Client: The target is a GIY-YIG nuclease family protein from Flavobacteriaceae: MPYCYILYSPSKNTYYTGFTQTDLTDRISKHNSGFYDKTYSSYCNDWTLYLSIECNDVNQAIKIEKHIKRMKSKVYITNLKKYPEMVDKLLDL

The starting antibody Fv, with heavy (HC) and light (LC) chains each numbered sequentially, is: VH: QVQLQESGPGLVKPSETLSLTCAVSGHSRRRSASEGWIRQPPGRGLEWIGSILNKIFTNTNPSLKSRATISVDTSKNQFSLKLNSVTAADTAVYYCARNKYNLIRGVYWGQGTLVTVSS VL: DIQLTQSPSFLSASVGDRVTIICRASQGINNDLAWYQQKPGKAPKLLIYAADKLLSGVPSRFSGSGSGTEFTLTISSLQPEDFATYYCQQDLGFTPTFGQGTKVEIK

Structure prediction before any mutation:
């Protein structure tokens, strides 16, 4: 099941956007263990799930992930969780 | 369209475990959801107990964290609450609730079930 | 833990009256505030989220406003079916909390 996901680190007060076709729990555990040591996500070890967007296919997950990363905005990210209609629009891309 | 229904014993003895199940039914649903429990003592206000996000990640009211466990049975479209070591203060109407996209505010609610803690 | 205090705790009004309920937060919560209606013997019903966004199917006589620490629910013309208890809820953080409720009786 493909997901576009957003993680939040309370200690660093920062967000990370990714996608996966595999188990989301396993992906988050790998982020927290430093498995992806050359990525921004290895900067933190306390990632929690902030938002997950179940996608119909991997192409949709990638498209949404790129859109969210392109915005480069904490406000946009917090609004995605606050306003479900924004997520609905992303699923229509 | 999504419907929630609580089930479980209406009477629980002090010091025992309160155990409730919420059945989720309705039209096609995304797996990304917030599913949680809220309680209301008779004649009083609402208290959030906890939620499970994306069927995996739990957040629990800190005042109840040592006693409350939320779990999911994905094969049955059910989620559950266990509250250990109950007292008369745990007597309340218990509601299950759900929203999409890991949103914790409840859009879909069960009708509620009264659980009385009494000898 | 973010505490919400509603005022008044109880009010009585006539059909057609404009009713205003206030919710105050113990700290800034931006616009992460929801309003619920609960009728006797029923589950709460979500009316408003993000302080001022009306949920689909909720009558337009309900409106919300505010940000930061003070928020208002307004019923522009009270109807007999609006007899209920109203709760605010903050959902800024990971631990949502509710106000103590405002009971509205219709004279």
């Amino acid at each position: 099941m493909p997901y576009c996901y957003i993680l939040y680190s309370p200690s660093k007060n920062t967000y990370y956007t990714g996608f996966t076709q595999t188990d989301l729990t396993d992906r988050i555990s790998k982020h927290n263990s430093g498995f992806y040591d050359k990525t921004y996500s290895s900067y933190c070890n306390d990632w929690t799930l902030y938002l997950s967007i179940e996608c119909n296919d991997v192409n949709q997950a990638i498209k949404i992930e790129k859109h969210i990363k392109r915005m480069k905005s904490k406000v946009y990210i917090t609004n995605l969780k606050k306003y479900p209609e924004m997520v609905d629009k992303l699923l229509d891309l | 369209q999504v419907q929630l229904q609580e089930s479980g014993p209406g009477l629980v003895k002090p010091s025992e475990t309160l155990s409730l199940t919420c059945a989720v039914s309705g039209h096609s649903r995304r797996r990304s959801a917030s599913e949680g429990w809220i309680r209301q003592p008779p004649g009083r206000g609402l208290e959030w107990i906890g939620s499970i996000l994306n069927k995996i990640f739990t957040n629990t009211n800190p005042s109840l964290k040592s006693r409350a466990t939320i779990s999911v049975d994905t094969s049955k479209n059910q989620f559950s609450l266990k509250l250990n070591s109950v007292t008369a203060a745990d007597t309340a109407v218990y509601y299950c609730a759900r929203n999409k996209y890991n949103l914790i505010r409840g859009v879909y609610w069960g009708q509620g079930t009264l659980v009385t803690v009494s000898s | 833990d973010i505490q919400l205090t509603q005022s008044p705790s109880f009010l009585s009004a006539s059909v057609g009256d404009r009713v205003t309920i206030i919710c105050r937060a113990s700290q800034g919560i931006n616009n992460d505030l929801a309003w619920y209606q609960q009728k006797p013997g029923k589950a709460p019903k979500l009316l408003i989220y993000a302080a001022d966004k009306l949920l689909s199917g909720v009558p337009s006589r309900f409106s919300g406003s505010g940000s930061g620490t003070e928020f208002t629910l307004t019923i522009s013309s009270l109807q007999p079916e609006d007899f209920a208890t109203y709760y605010c809820q903050q959902d800024l953080g990971f631990t949502p909390t509710f106000g103590q409720g405002t009971k509205v009786e219709i004279k």

Consultant: Every structure and outcome here comes from comparing computed predictions, not from measurement.

Client: How does LC G93T alter the way the binder recognises the target?

Consultant: Predicted recognition improves, and this becomes the template, the best design so far and the base for further changes. Neither residue at this CDR-L3 position steadily touches the target. Elsewhere, LC D32 gains contact with target K82 and HC Y101 loses packing against target D88. Threonine may restrain the loop, but the contacts offer no clear explanation.

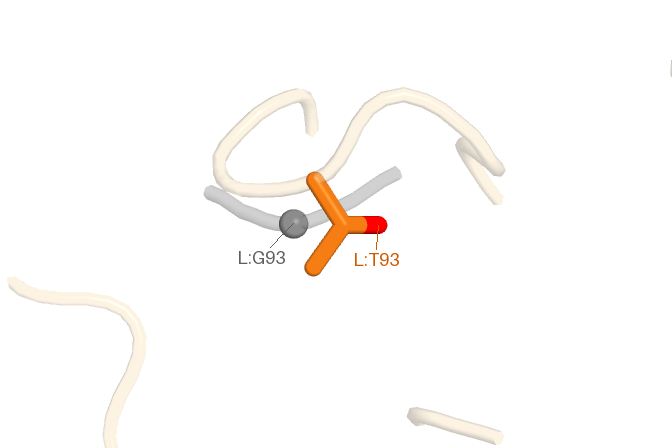
LC G93T, with the old side chain gray and the new orange; target residues, blue in close-ups, are too distant to appear. Dashes in these pictures mark polar contacts in a single prediction; the text counts only contacts that most of the models share.

Client: Does HC F57Y/Y101N make this a better binder?

Consultant: No, it is predicted to be no different, so the template stays. In a shifted pose, HC Y57 in CDR-H2 reaches target L24, T25 and I28 as well as L49. In CDR-H3, HC N101 only grazes target P84, giving up tyrosine's contacts with V87 and L91 and its hydrogen bond to D88. Gain and loss may cancel.

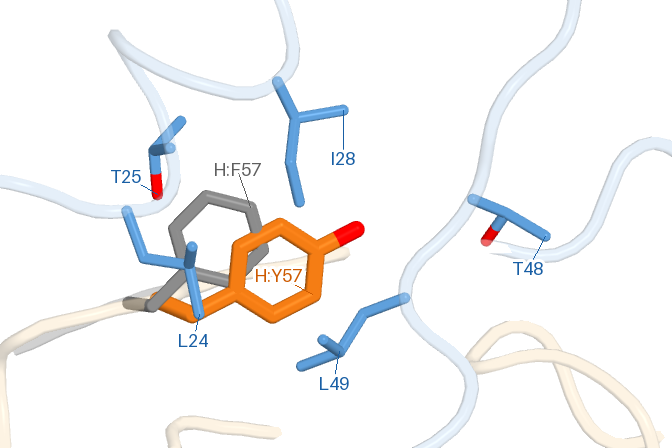
HC F57Y beside target L24, T25, I28 and L49, with the old binder overlaid on the new pose.

Client: Is the binder worse than the template after HC S32R/R105Y and LC K53R?

Consultant: No, it is predicted to bind better, and all three carry forward. In CDR-L2, LC R53 keeps lysine's contact with target Y83, adding a salt bridge to E85 and a hydrogen bond to the K82 backbone, as arginine's broad charged tip allows. HC R32 in CDR-H1 engages target E54 more closely, while HC Y105 loses a bond to the target K82 backbone. The pose also shifts, and no single change can take credit.

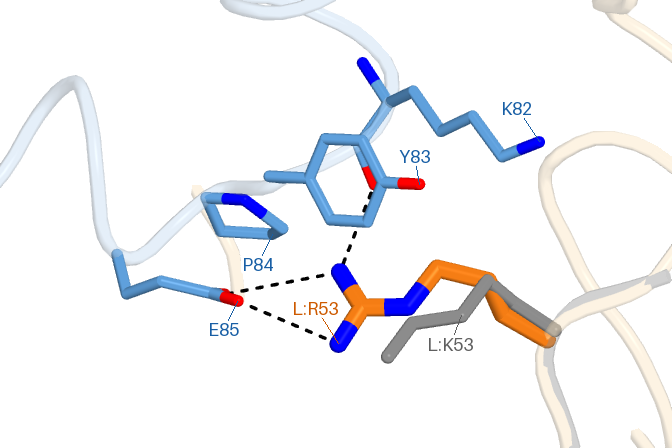
LC K53R beside target K82, Y83 and E85, with the old binder overlaid on the new pose.

Client: What does HC N54R/L103R do to recognition?

Consultant: Modelled recognition improves, giving a new template. HC N54 only brushes target Y3, whereas arginine pairs with target E54. HC R103 keeps leucine's packing against target K81 and adds a hydrogen bond to its backbone, despite their like charges. Either new interaction could contribute.

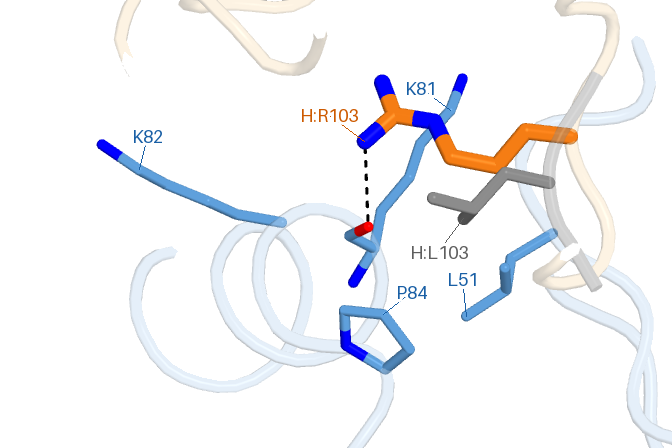
HC L103R beside target L51, K81, K82 and P84.

Client: Does LC D91L/L92N give a better binder?

Consultant: No, a far worse one in the prediction. Both original CDR-L3 residues bond to target K81 through their backbones, and LC L92 rests against target Y8. These contacts vanish, the pose moves, and the HC salt bridges to target D88 and E54 break. The original side chains may hold the loop in shape, and the template keeps them.

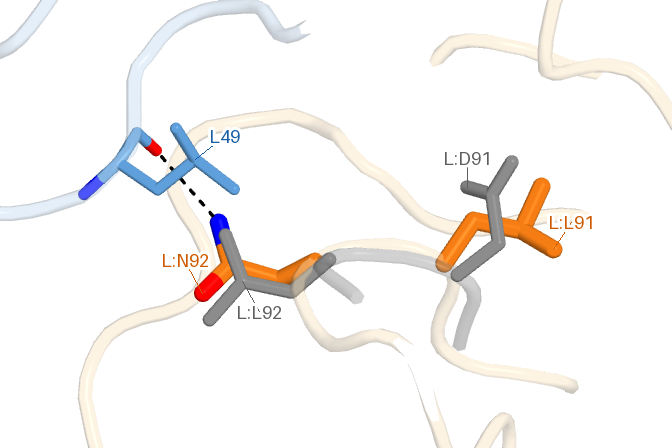
LC D91L/L92N near target L49, with the old binder overlaid on the new pose.

Client: Is binding worse after HC K55N?

Consultant: No, it is expected to be about the same, and the template stands. Neither side chain at this CDR-H2 position holds a target contact, and contacts gained elsewhere with target L49 and L91 bring no clear benefit.

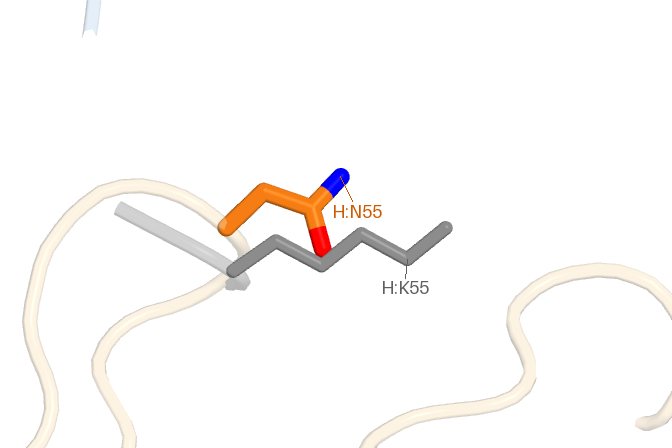
HC K55N, with no target residue near enough to draw.

Client: How do HC F57T and LC Y49E affect recognition?

Consultant: Predicted recognition is essentially unchanged, so neither is kept. HC T57 trades the ring's packing against target T25, I28 and L49 for a bond from its backbone to T25. LC E49, in the framework, loses only glancing contacts. The pose shifts, and new polar contacts elsewhere may offset the losses.

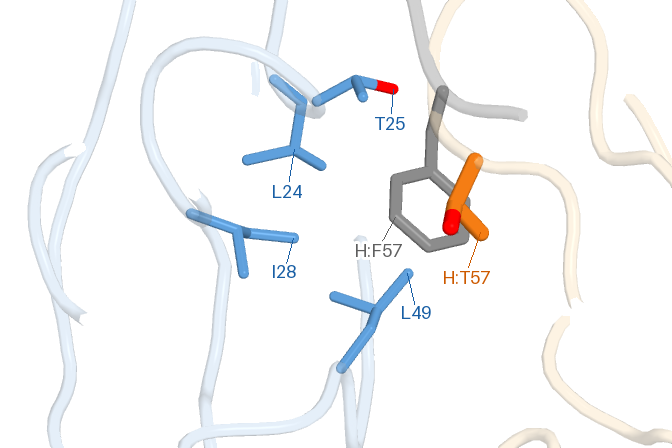
HC F57T beside target L24, T25, I28 and L49.

Client: Does HC I56V/F57H/Y101R improve the binder?

Consultant: No, predicted binding is far worse, and the template stays. HC V56 still touches target Y3 but loses backbone pairing with L24 and T25. HC H57 gains a hydrogen bond to target T25 but leaves I28, and HC R101 adds a salt bridge to target D88. A loosened CDR-H2 may outweigh the new bonds, though no change is isolated.

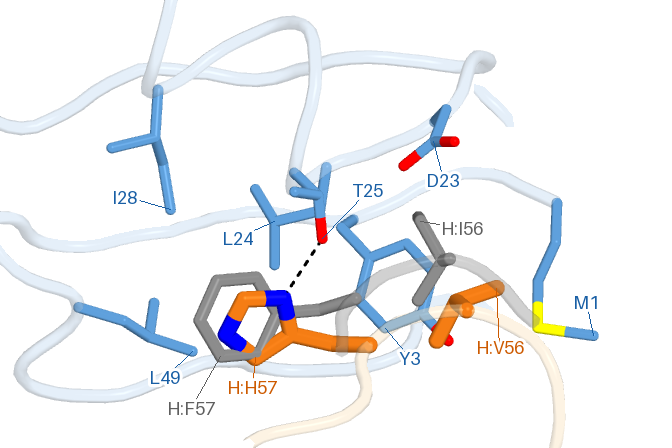
HC I56V/F57H beside target Y3, L24, T25, I28 and L49.

Client: Is the design with HC T58Q/R103D and LC T93F worse than the template?

Consultant: Yes, it is computed to bind far worse and is dropped. HC Q58 preserves its backbone bond to target T25, and LC F93 extends from target T48 to Y8 and P10, while LC L92 loses target Y8. HC D103 cannot donate arginine's hydrogen bond to the target K81 backbone, although its charge looks suited to lysine. That loss, or crowding by phenylalanine, may be responsible.

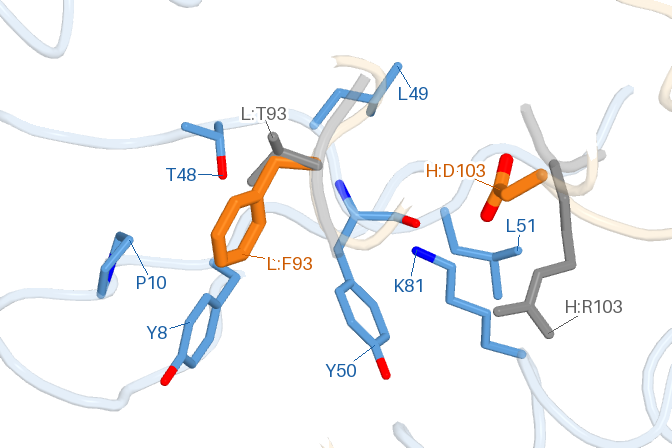
HC R103D and LC T93F with target Y8, P10, T48, L51 and K81.

Client: How does HC I104L alter recognition?

Consultant: Modelled recognition is unchanged, as is the template. These similar hydrophobic residues both lack a lasting target contact at this CDR-H3 position.

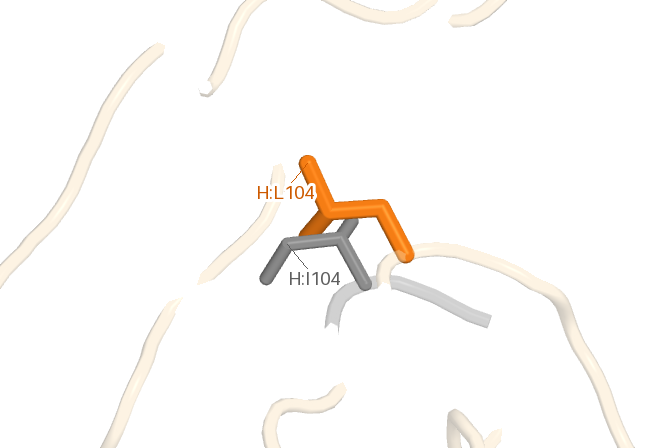
HC I104L, with no target residue near enough to draw.

Client: Do HC L53Y and LC N31Y make a better binder?

Consultant: No, predicted binding is much the same, so neither carries forward. The larger rings turn glancing contacts into packing, HC Y53 against target Y3 and S52, and LC Y31 in CDR-L1 against target K82. The contacts do not explain why this brings no gain.

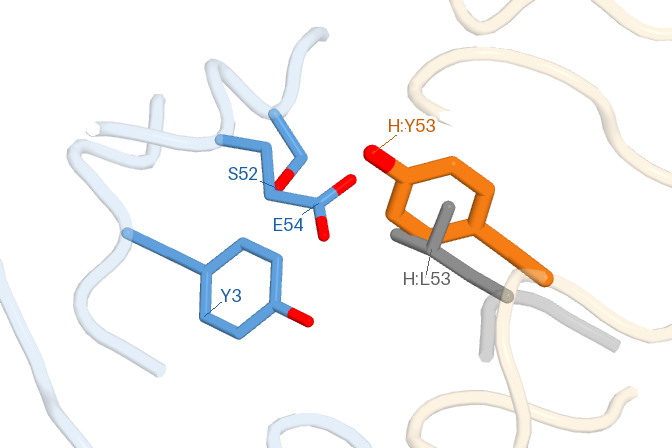
HC L53Y beside target Y3, S52 and E54.

Client: Is the binder worse after LC R53Y/D91Y?

Consultant: Yes, far worse by prediction, and the template holds. No reliable pose emerges, so the new contacts are unknown. Tyrosine cannot reproduce the salt bridge from LC R53 to target E85, and replacing LC D91 may disturb its backbone bond to target K81.

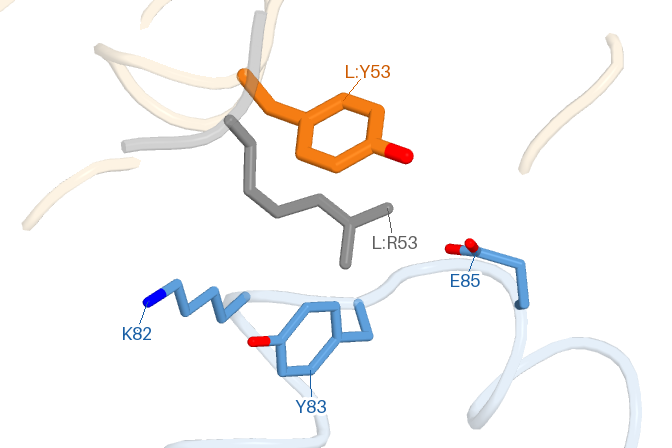
LC R53Y with target K82, Y83 and E85.

Client: What happens to recognition with HC L53R and LC D32G/R53K?

Consultant: Predicted recognition worsens sharply, and the design is set aside with its placement uncertain. Glycine removes the carboxylate that pairs LC D32 with target K81, and lysine may not match the hold of LC R53 on target K82, Y83 and E85. HC L53R puts a charge where leucine only skims target S52. Any of these could matter.

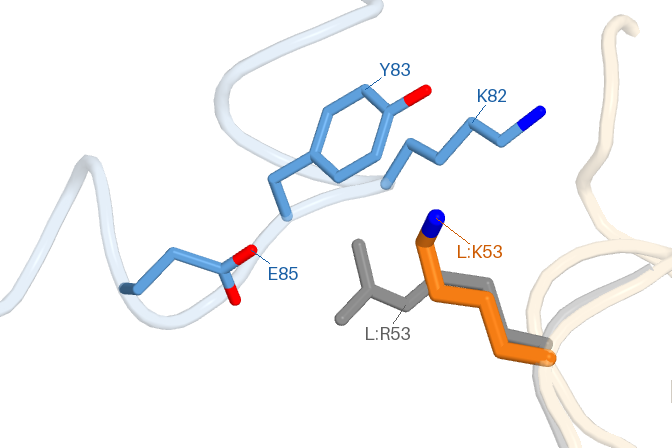
LC R53K near target K82, Y83 and E85, with the variant overlaid on the earlier pose.

Client: Does HC L53I make it a better binder?

Consultant: No, it is modelled as no different, and the template remains. Isoleucine meets target Y3 instead of brushing S52. As with tyrosine here, reaching target Y3 seems to add little.

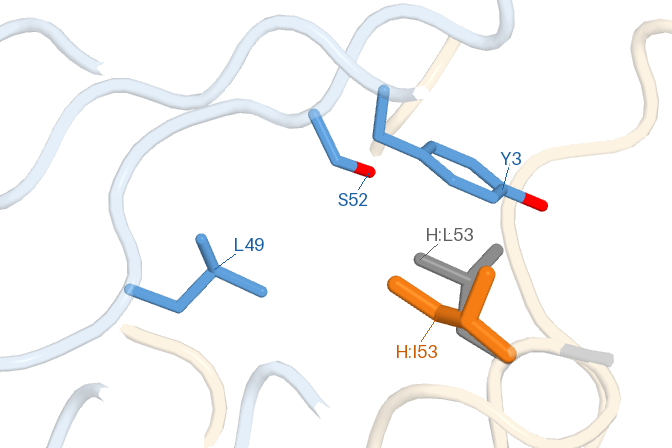
HC L53I beside target Y3, L49 and S52.

Client: Does HC K55N with LC F94D bind worse than the template?

Consultant: No, it is predicted to bind better, and both are kept. LC F94 simply lies against target L49, whereas aspartate touches T48 and L49 and hydrogen-bonds to the L49 backbone. LC L92 meanwhile loses its bond to target K81. Since HC K55N alone makes little difference, LC F94D probably drives the gain, perhaps by satisfying an exposed backbone amide.

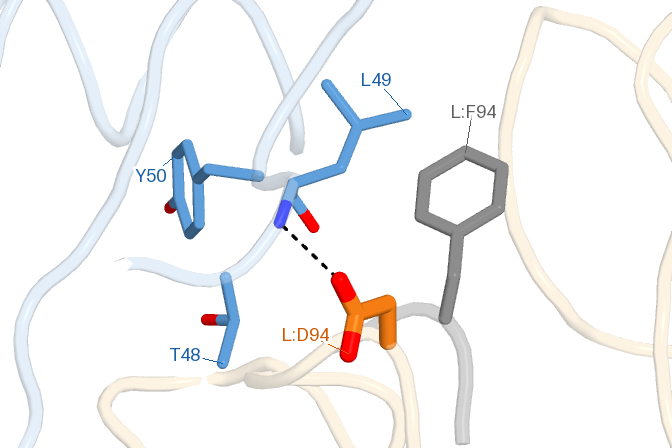
LC F94D beside target T48, L49 and Y50.

Client: How does HC R32G alter recognition?

Consultant: Computed recognition is about the same, so arginine stays. Its salt bridge to target D88 gives way to a bond from the glycine backbone to target E54, and HC R31 gains a hydrogen bond to target N56. These may compensate.

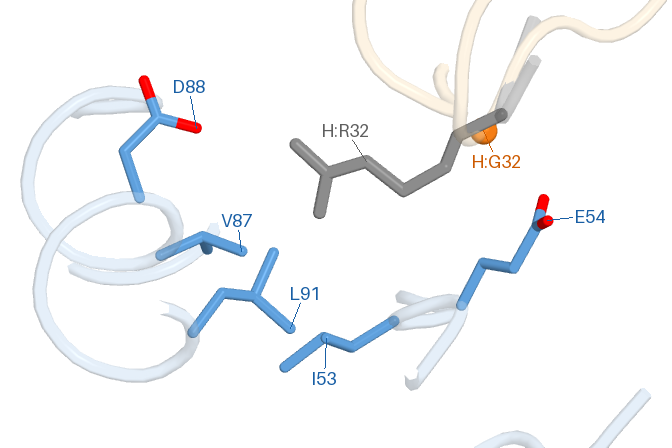
HC R32G near target E54, V87, D88 and L91.

Client: Which design is best overall?

Consultant: The one carrying HC S32R/N54R/K55N/L103R/R105Y and LC K53R/G93T/F94D. It has a confidently modelled interface and is predicted to bind far better than the start: VH: QVQLQESGPGLVKPSETLSLTCAVSGHSRRRRASEGWIRQPPGRGLEWIGSILRNIFTNTNPSLKSRATISVDTSKNQFSLKLNSVTAADTAVYYCARNKYNRIYGVYWGQGTLVTVSS VL: DIQLTQSPSFLSASVGDRVTIICRASQGINNDLAWYQQKPGKAPKLLIYAADRLLSGVPSRFSGSGSGTEFTLTISSLQPEDFATYYCQQDLTDTPTFGQGTKVEIK

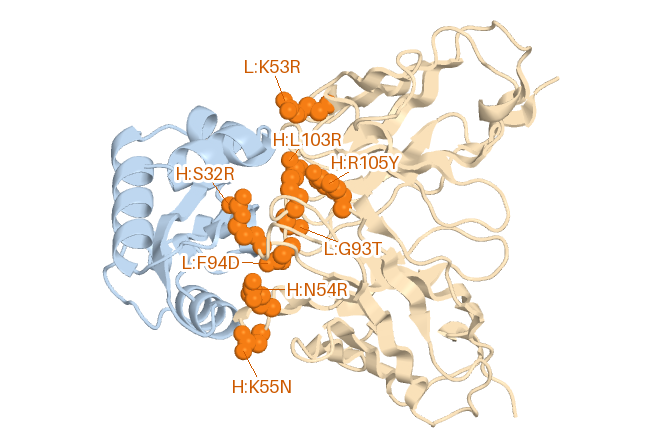
The final complex, with the target pale blue, the binder pale orange and side chains differing from the start as orange spheres.

Client: What does this target want from a binder?

Consultant: The predictions favor charged and hydrogen-bonding partners around target K81 to E85: aspartate at LC 32 for the K81 side chain, arginine at HC 103 for its backbone, and arginine at LC 53 for Y83 and E85. They also favor arginine at HC 54 facing target E54, threonine at LC 93 beside target T48, and aspartate at LC 94 for the target L49 backbone. Hydrophobic HC I56 and F57 cover the patch around target L24, T25 and I28, although HC 57 tolerates tyrosine or threonine alongside other changes.

They argue against replacing LC D91, L92, D32 or R53, making HC 103 acidic, or altering HC I56 and F57 together, though each warning rests on combined changes. Extra packing or an added salt bridge does not guarantee better predicted binding, especially when bonds to the target's backbone are lost.